# Shaping a minibinder against a KTSC domain-containing protein

The target was a KTSC domain-containing protein: MLNETVRHIKYGLGKVAEVDQNHIWVSFSGEAGTKLFLYPDAFERFLSFESQGLQEEALSALAAAGAKKKEEEAMRLFRYKVYEAQRKREQSELLKRRRKAAREKAVREKMPREKAMAEHGGMISVEGQVK

The starting minibinder was: SKSLRDIISDYVLAVKSSDDPRRQLRLLEEAIDELLREIERRNLSPEAKRRLRRALRRLRRDVKEAKKMPAKAGELAQLILNEVVRVYMRLEAQ

This is the structural model for those sequences.
């Protein structure tokens, strides 16, 4: 497909300047220069070959590969795993806070009782009685 | 100074020539940041900027999260690379 003519929806006619496994570079005239595209993905919306045979091949590659749908599914699964891991961390941090708060409450309740007993020689005052 | 096309092409080639997933993800993060800078420089409609910015910010987070999954980092780098090129194609079509 090197040197083949393509049409871009914005830049008009260009020539394929370089190709690799899933990328093509297209050289357009004027200030647009050379632009990078995914093959065959770009032929869904942005590009068309002037050659009917190459255009049919690109559209067939879009349909047959299903690669875009598989990639979208893989990204969705990845992002869901990230979201799920974050939820588990947040739950773990909440449990840590609950345990810390409970420990601090227990210490606080013990401290006032010990102080009251020390101040009155262990006798229980009728005022502010705590037990 | 290099055009956006040259910059993105260089990143694509660098990612494809590397066999180190951590380097691949680092390069993708840089490419995403170049695209974010470019959409702010261009006179795009507010709607186009908002859509492209949202897509790129999501991809940047995807890179950060992929760094935490070394067993899958290479596979994720390839997925993210394709998405980065798709955003670039949309930007150039604006």
């Amino acid at each position: 497909m090197l040197n083949e003519t393509v049409r871009h929806i914005k830049y008009g006619l260009g020539k394929v300047a370089e190709v690799d496994q899933n990328h093509i570079w297209v050289s357009f005239s004027g200030e647009a220069g050379t632009k990078l595209f995914l093959y065959p993905d770009a032929f869904e919306r942005f590009l068309s070959f002037e050659s009917q045979g190459l255009q049919e091949e690109a559209l067939s590659a879009l349909a047959a590969a299903g690669a875009k749908k598989k990639e979208e599914e893989a990204m969705r699964l990845f992002r869901y795993k990230v979201y799920e891991a974050q939820r588990k961390r947040e739950q773990s941090e909440l449990l840590k806070r609950r345990r810390k708060a409970a420990r601090e409450k227990a210490v606080r309740e013990k401290m006032p009782r010990e102080k009251a007993m020390a101040e009155h020689g262990g006798m229980i005052s009728v005022e502010g009685q705590v037990k | 100074s290099k055009s956006l096309r040259d910059i993105i092409s260089d990143y694509v080639l660098a990612v494809k020539s590397s066999d180190d997933p951590r380097r691949q993800l680092r390069l993708l993060e840089e490419a995403i940041d170049e695209l974010l800078r470019e959409i702010e420089r261009r006179n795009l409609s507010p709607e186009a900027k908002r859509r492209l910015r949202r897509a790129l910010r999501r991809l940047r987070r995807d890179v950060k999260e992929a760094k935490k999954m070394p067993a899958k980092a290479g596979e994720l780098a390839q997925l993210i690379l394709n998405e980065v090129v798709r955003v670039y194609m949309r930007l150039e079509a604006q």

All structures and binding outcomes here were predicted by computation rather than measured.

## Helices 3 and 4

The first step, p.Leu79Met, changed a leucine in the binder's helix 4 that rested against the target's Glu71, Ala74 and Met75. Bearing this replacement, the binder was predicted to bind about as strongly as before, so the starting design remained the incumbent, the best so far. Methionine met the same residues, suggesting that either hydrophobic side chain could cover this patch.

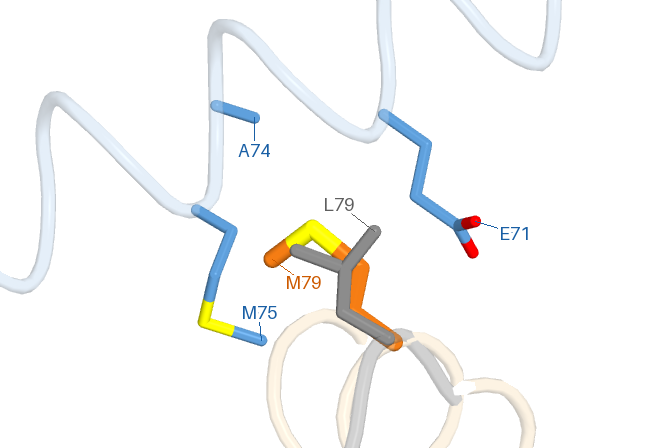
The p.Leu79Met replacement, with the old side chain gray, the new one orange, and target Glu71, Ala74 and Met75 blue. Throughout, dashed lines are the polar contacts of just the one model drawn; the description keeps to bonds found in a majority of the models.

In helix 3, p.Ala66Gly removed a methyl group that grazed target Phe78. Judged against the incumbent, it diminished predicted binding and was dropped. The complex could not be modelled with confidence, but glycine's flexibility may have loosened the helix.

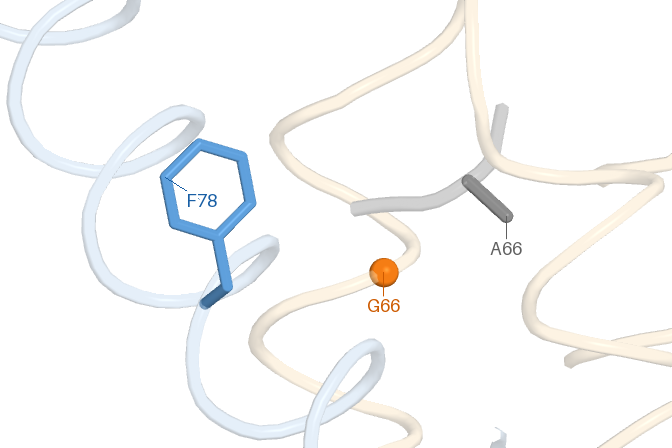
The p.Ala66Gly replacement beside target Phe78.

Back in helix 4, p.Asn82Phe replaced an amide that hydrogen-bonded to target Asn22 and Glu71. The variant's modelled engagement with the target likely faded, and asparagine stayed. No reliable binding arrangement emerged. A phenyl ring cannot supply those hydrogen bonds and may also have been too bulky.

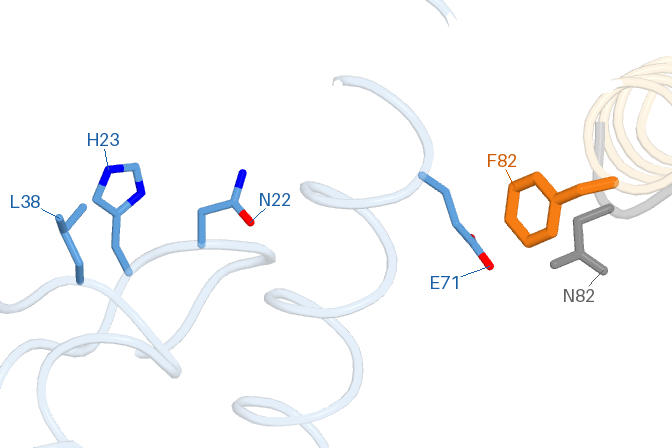
The p.Asn82Phe replacement among target Asn22, His23, Leu38 and Glu71.

One turn along, p.Val85Ile enlarged a valine that lay against target His23, Leu36 and Leu38. The prediction, in summary: a large improvement, making this the new incumbent.

Isoleucine kept both leucines as partners but left His23. Elsewhere, binder Arg5 lost its hold on target Thr34, binder Lys16 lost its hydrogen bond to target Asn22, and binder Arg42 approached the similarly charged target Lys35. These shifts do not explain the gain, though the extra carbon may have fitted the hydrophobic surface more snugly.

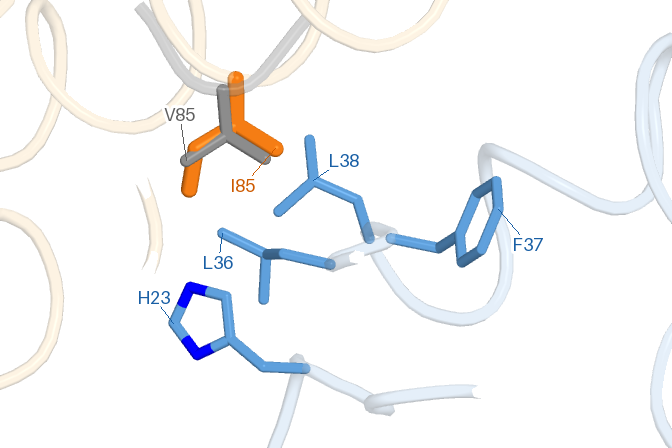
The p.Val85Ile replacement with target His23, Leu36, Phe37 and Leu38.

## The interface rim and beyond

The p.Pro46Glu step altered a helix 3 proline that had no lasting contact with the target. With this replacement, the binder's predicted strength was essentially unchanged, and proline was retained. Glutamate found no partner either, although binder Arg5 settled back against target Thr34.

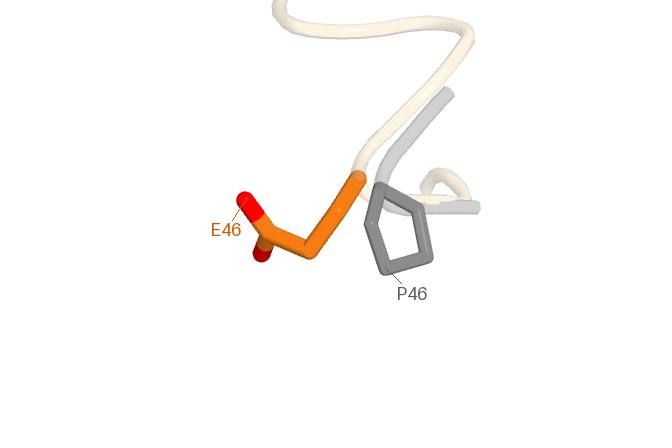
The p.Pro46Glu replacement, with no target residue near enough to draw.

Next, p.Arg90Glu reversed the charge of a helix 4 arginine that brushed target Arg45 and Phe46. Compared with the incumbent, it conferred improved predicted binding and was carried forward alongside Ile85. Glutamate formed a salt bridge with target Arg45, probably turning repulsion into attraction. Meanwhile, binder Val12 lost touch with target His23, and binder Arg42 moved away from target Lys35.

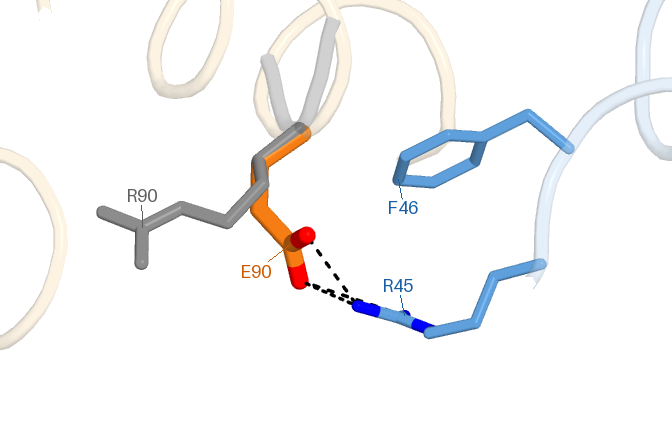
The p.Arg90Glu replacement near target Arg45 and Phe46.

In the same helix, p.Glu83Gly removed a side chain with no regular partner on the target. This variant's computed engagement likely weakened, so it was set aside. Glycine made no contact either, and small shifts along helix 1 offered no clear explanation. As at binder position 66, glycine may have destabilized a helix that positions other residues for binding.

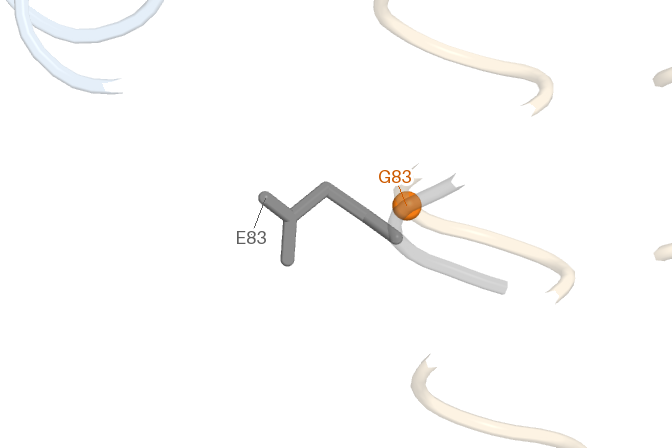
The p.Glu83Gly replacement, with no target residue in range.

## Helix 1 and the flanking surfaces

In helix 1, p.Arg5Ala shortened an arginine that lay against target Thr34 and Lys35 and hydrogen-bonded to the Thr34 backbone. The predicted verdict: a neutral change, which was not adopted. Alanine touched only Lys35, while binder Val12 regained target His23. The Thr34 contacts therefore appeared dispensable.

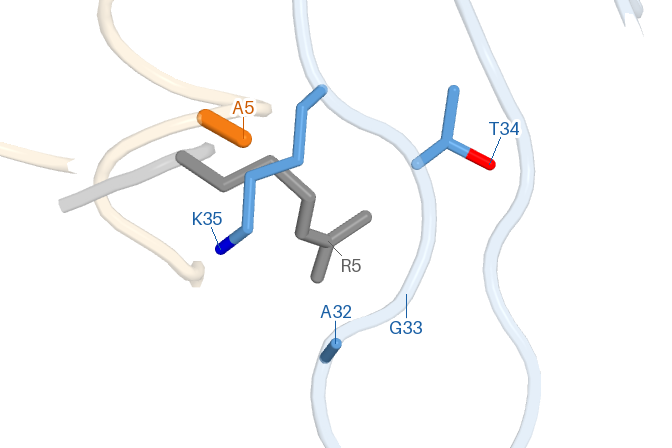
The p.Arg5Ala replacement with target Ala32, Gly33, Thr34 and Lys35.

The p.Arg58Ala step removed a helix 3 arginine that pressed against another positive residue, target Arg79. Carrying alanine, the binder was expected to bind about equally well, and the incumbent stood. The short side chain no longer kept contact with the target. Perhaps lost packing offset the relief from repulsion, or neither mattered much.

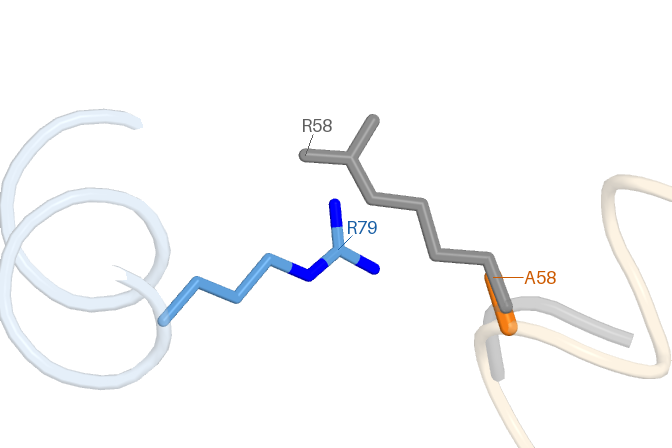
The p.Arg58Ala replacement opposite target Arg79.

Further along helix 3, p.Lys64Arg exchanged a lysine that made no persistent target contact. Set against the incumbent, it brought no real change in predicted binding and was not kept. Arginine preserved the charge and likewise lacked a partner, which probably left the interface undisturbed.

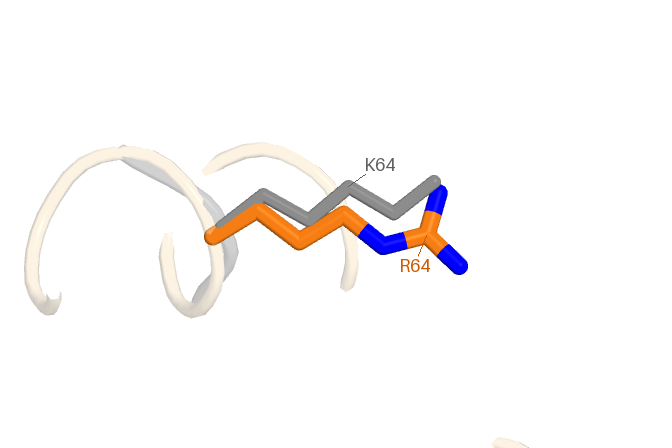
The p.Lys64Arg replacement, with no target residue close enough to show.

In helix 2, p.Asp33Glu lengthened an acidic residue that also sat outside the interface. The variant's modelled engagement likely remained steady, and aspartate stayed. Glutamate gained no target contact, consistent with a minor role here, though binder Arg42 again drifted toward target Lys35.

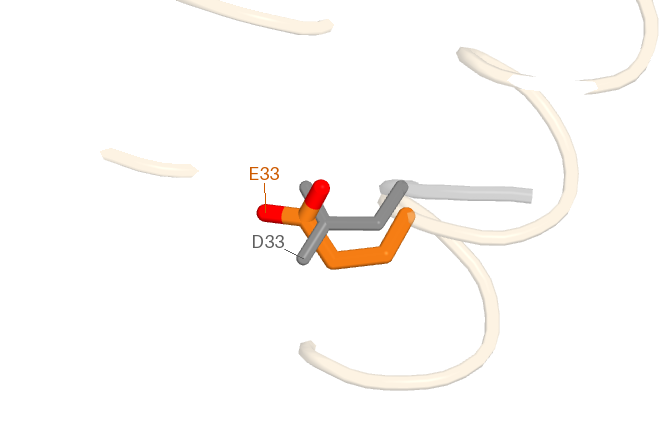
The p.Asp33Glu replacement, without any nearby target residue.

## Helix 4 and its preceding loop

The p.Met89Phe step replaced a helix 4 methionine nestled among target Phe37, Leu38, Ala42 and Phe46. In short, the prediction was a large setback, and methionine was retained. No trustworthy model of the complex resulted. A flexible, unbranched chain may fit this hydrophobic pocket in a way that a rigid ring cannot.

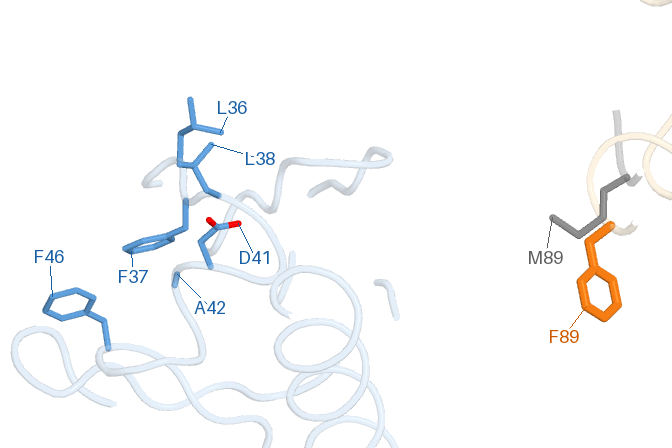
The p.Met89Phe replacement amid target residues including Phe37, Leu38, Ala42 and Phe46.

Next door, p.Glu90Asp shortened the glutamate that paired with target Arg45. Bearing aspartate, the binder was predicted to bind less strongly, so glutamate stayed. The salt bridge survived, although binder Arg5 slipped off target Lys35. Charge alone thus could not explain the difference, and glutamate's longer reach may have allowed a more comfortable pairing.

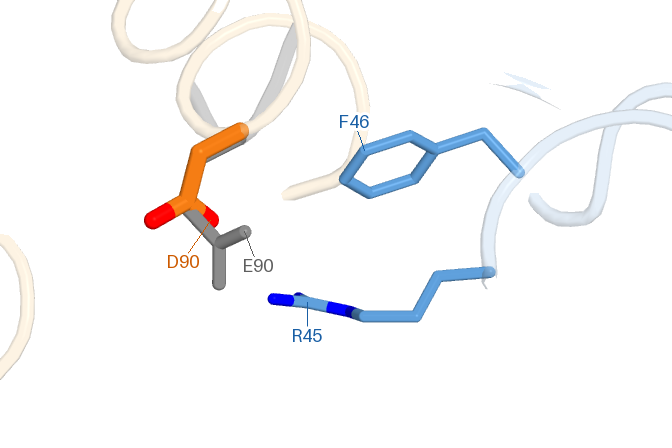
The p.Glu90Asp replacement beside target Arg45 and Phe46.

In the loop before helix 4, p.Met69Arg changed a methionine that leaned on target Phe78. Relative to the incumbent, it left predicted binding much the same and was not adopted. Arginine leaned on the same ring, its hydrocarbon stem plausibly standing in for methionine.

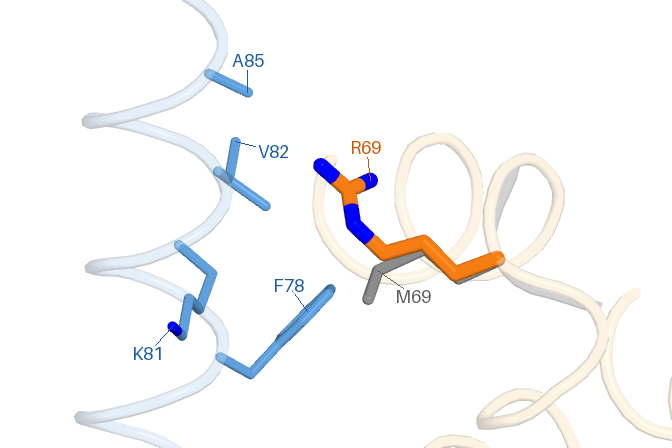
The p.Met69Arg replacement with target Phe78, Lys81, Val82 and Ala85.

Near the end of helix 4, p.Glu92Arg reversed the charge of a glutamate that formed a salt bridge with target Lys35 and made side-chain and backbone hydrogen bonds with target Tyr11. The variant's computed engagement likely fell sharply, and the incumbent held. The binder could not be placed reliably on the target. Arginine probably repelled Lys35 and disrupted the bonding to Tyr11.

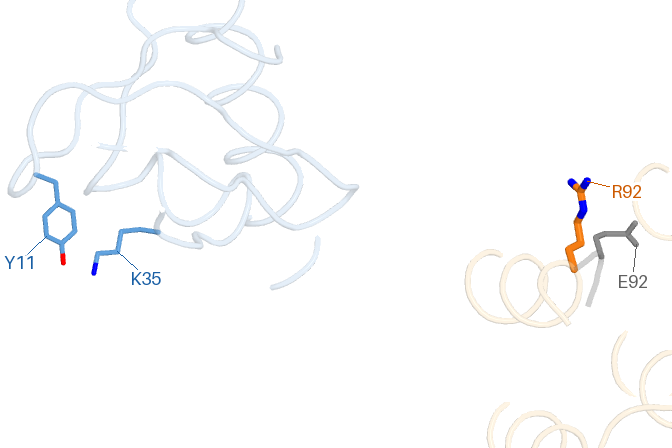
The p.Glu92Arg replacement near target Tyr11 and Lys35.

## Helices 1 and 3

The p.Arg5Tyr step put an aromatic ring in place of the arginine that contacted target Thr34 and Lys35. Summary of the prediction: a setback, so arginine remained.

Tyrosine spread across target Trp25, Thr34, Lys35 and Leu36 but made no hydrogen bond to Thr34. Alanine had given up that bond harmlessly, so the ring's bulk was the likelier cause. It may have nudged the whole binder: among other shifts, binder Ile85 now touched target His23, and binder Glu92 lost a hydrogen bond to target Tyr11.

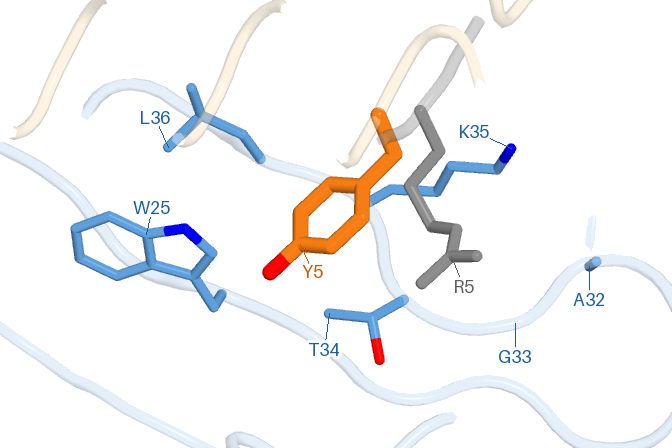
The p.Arg5Tyr replacement with target residues including Trp25, Thr34, Lys35 and Leu36.

Also in helix 1, p.Ile8Ser replaced an isoleucine that only skimmed target Leu36. With serine, the binder was expected to bind with similar strength, and isoleucine was kept. The smaller residue actually settled against Leu36, while binder Arg5 lost contact with target Lys35. The interface apparently did not depend on hydrophobic bulk here.

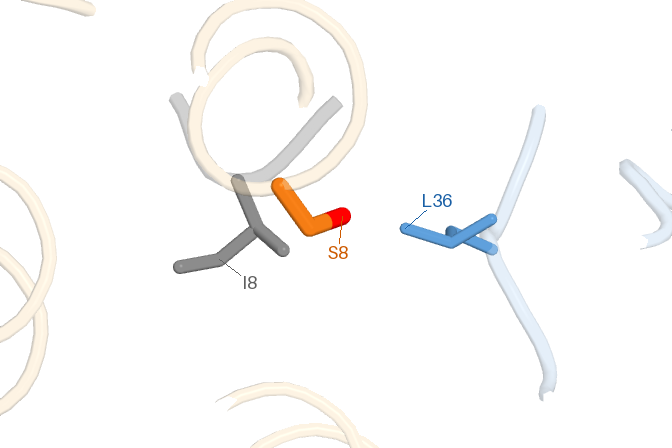
The p.Ile8Ser replacement next to target Leu36.

In helix 3, p.Arg58Glu reversed the charge of the arginine lying against target Arg79. Judged against the incumbent, it conferred no appreciable change in predicted binding and was not carried forward.

Glutamate did form a salt bridge with Arg79. Other contacts shifted too: binder Leu4 and Asp6 gained backbone hydrogen bonds with target Thr34, while binder Asn82 left target Leu38. Since positive, neutral and negative residues fared alike at binder position 58, this pairing probably contributed little, perhaps because water screened the charges.

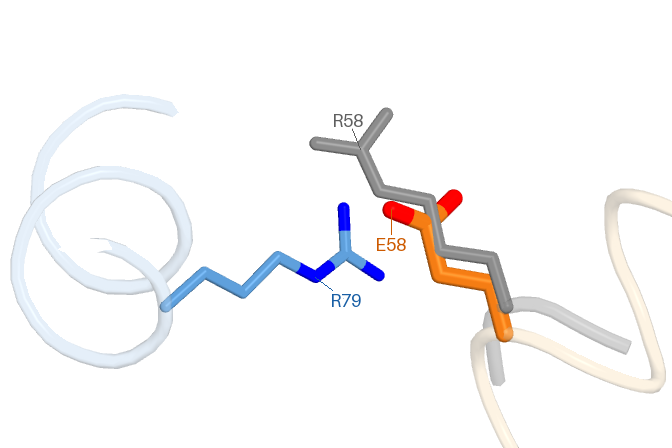
The p.Arg58Glu replacement opposite target Arg79.

## The interface as a whole

The best design combined p.Val85Ile and p.Arg90Glu, had a confidently modelled interface, and was predicted to bind far better than the start: SKSLRDIISDYVLAVKSSDDPRRQLRLLEEAIDELLREIERRNLSPEAKRRLRRALRRLRRDVKEAKKMPAKAGELAQLILNEVIRVYMELEAQ

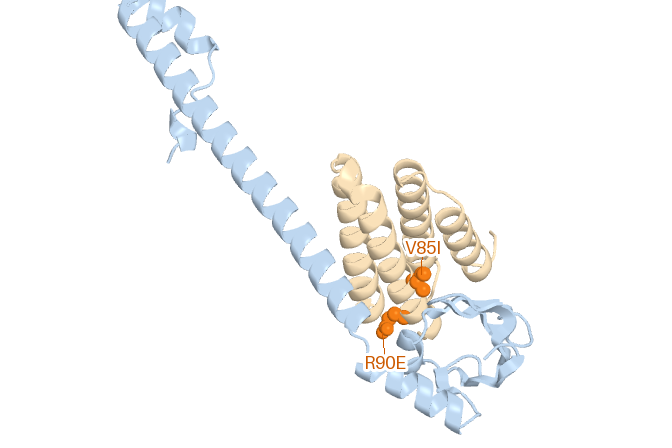
The final complex, with the target pale blue, the binder pale orange, and binder Ile85 and Glu90 as orange spheres.

The predictions favored a binder anchored by helix 4. Its hydrophobic center did best with isoleucine at position 85, against target Leu36 and Leu38, and flexible methionine at 89, against target Phe37, Leu38, Ala42 and Phe46. Around that center, they favored matched polar residues: binder Asn82 for target Glu71, binder Glu90 for target Arg45, and binder Glu92 for target Tyr11 and Lys35.

Binder positions 8, 58, 69 and 79 tolerated the alternatives tried, as did 33, 46 and 64 outside the interface. The models argued against aromatic rings at binder positions 5, 82 and 89, glycine at helical positions 66 and 83, the shorter aspartate at 90, and a positive charge at 90 or 92.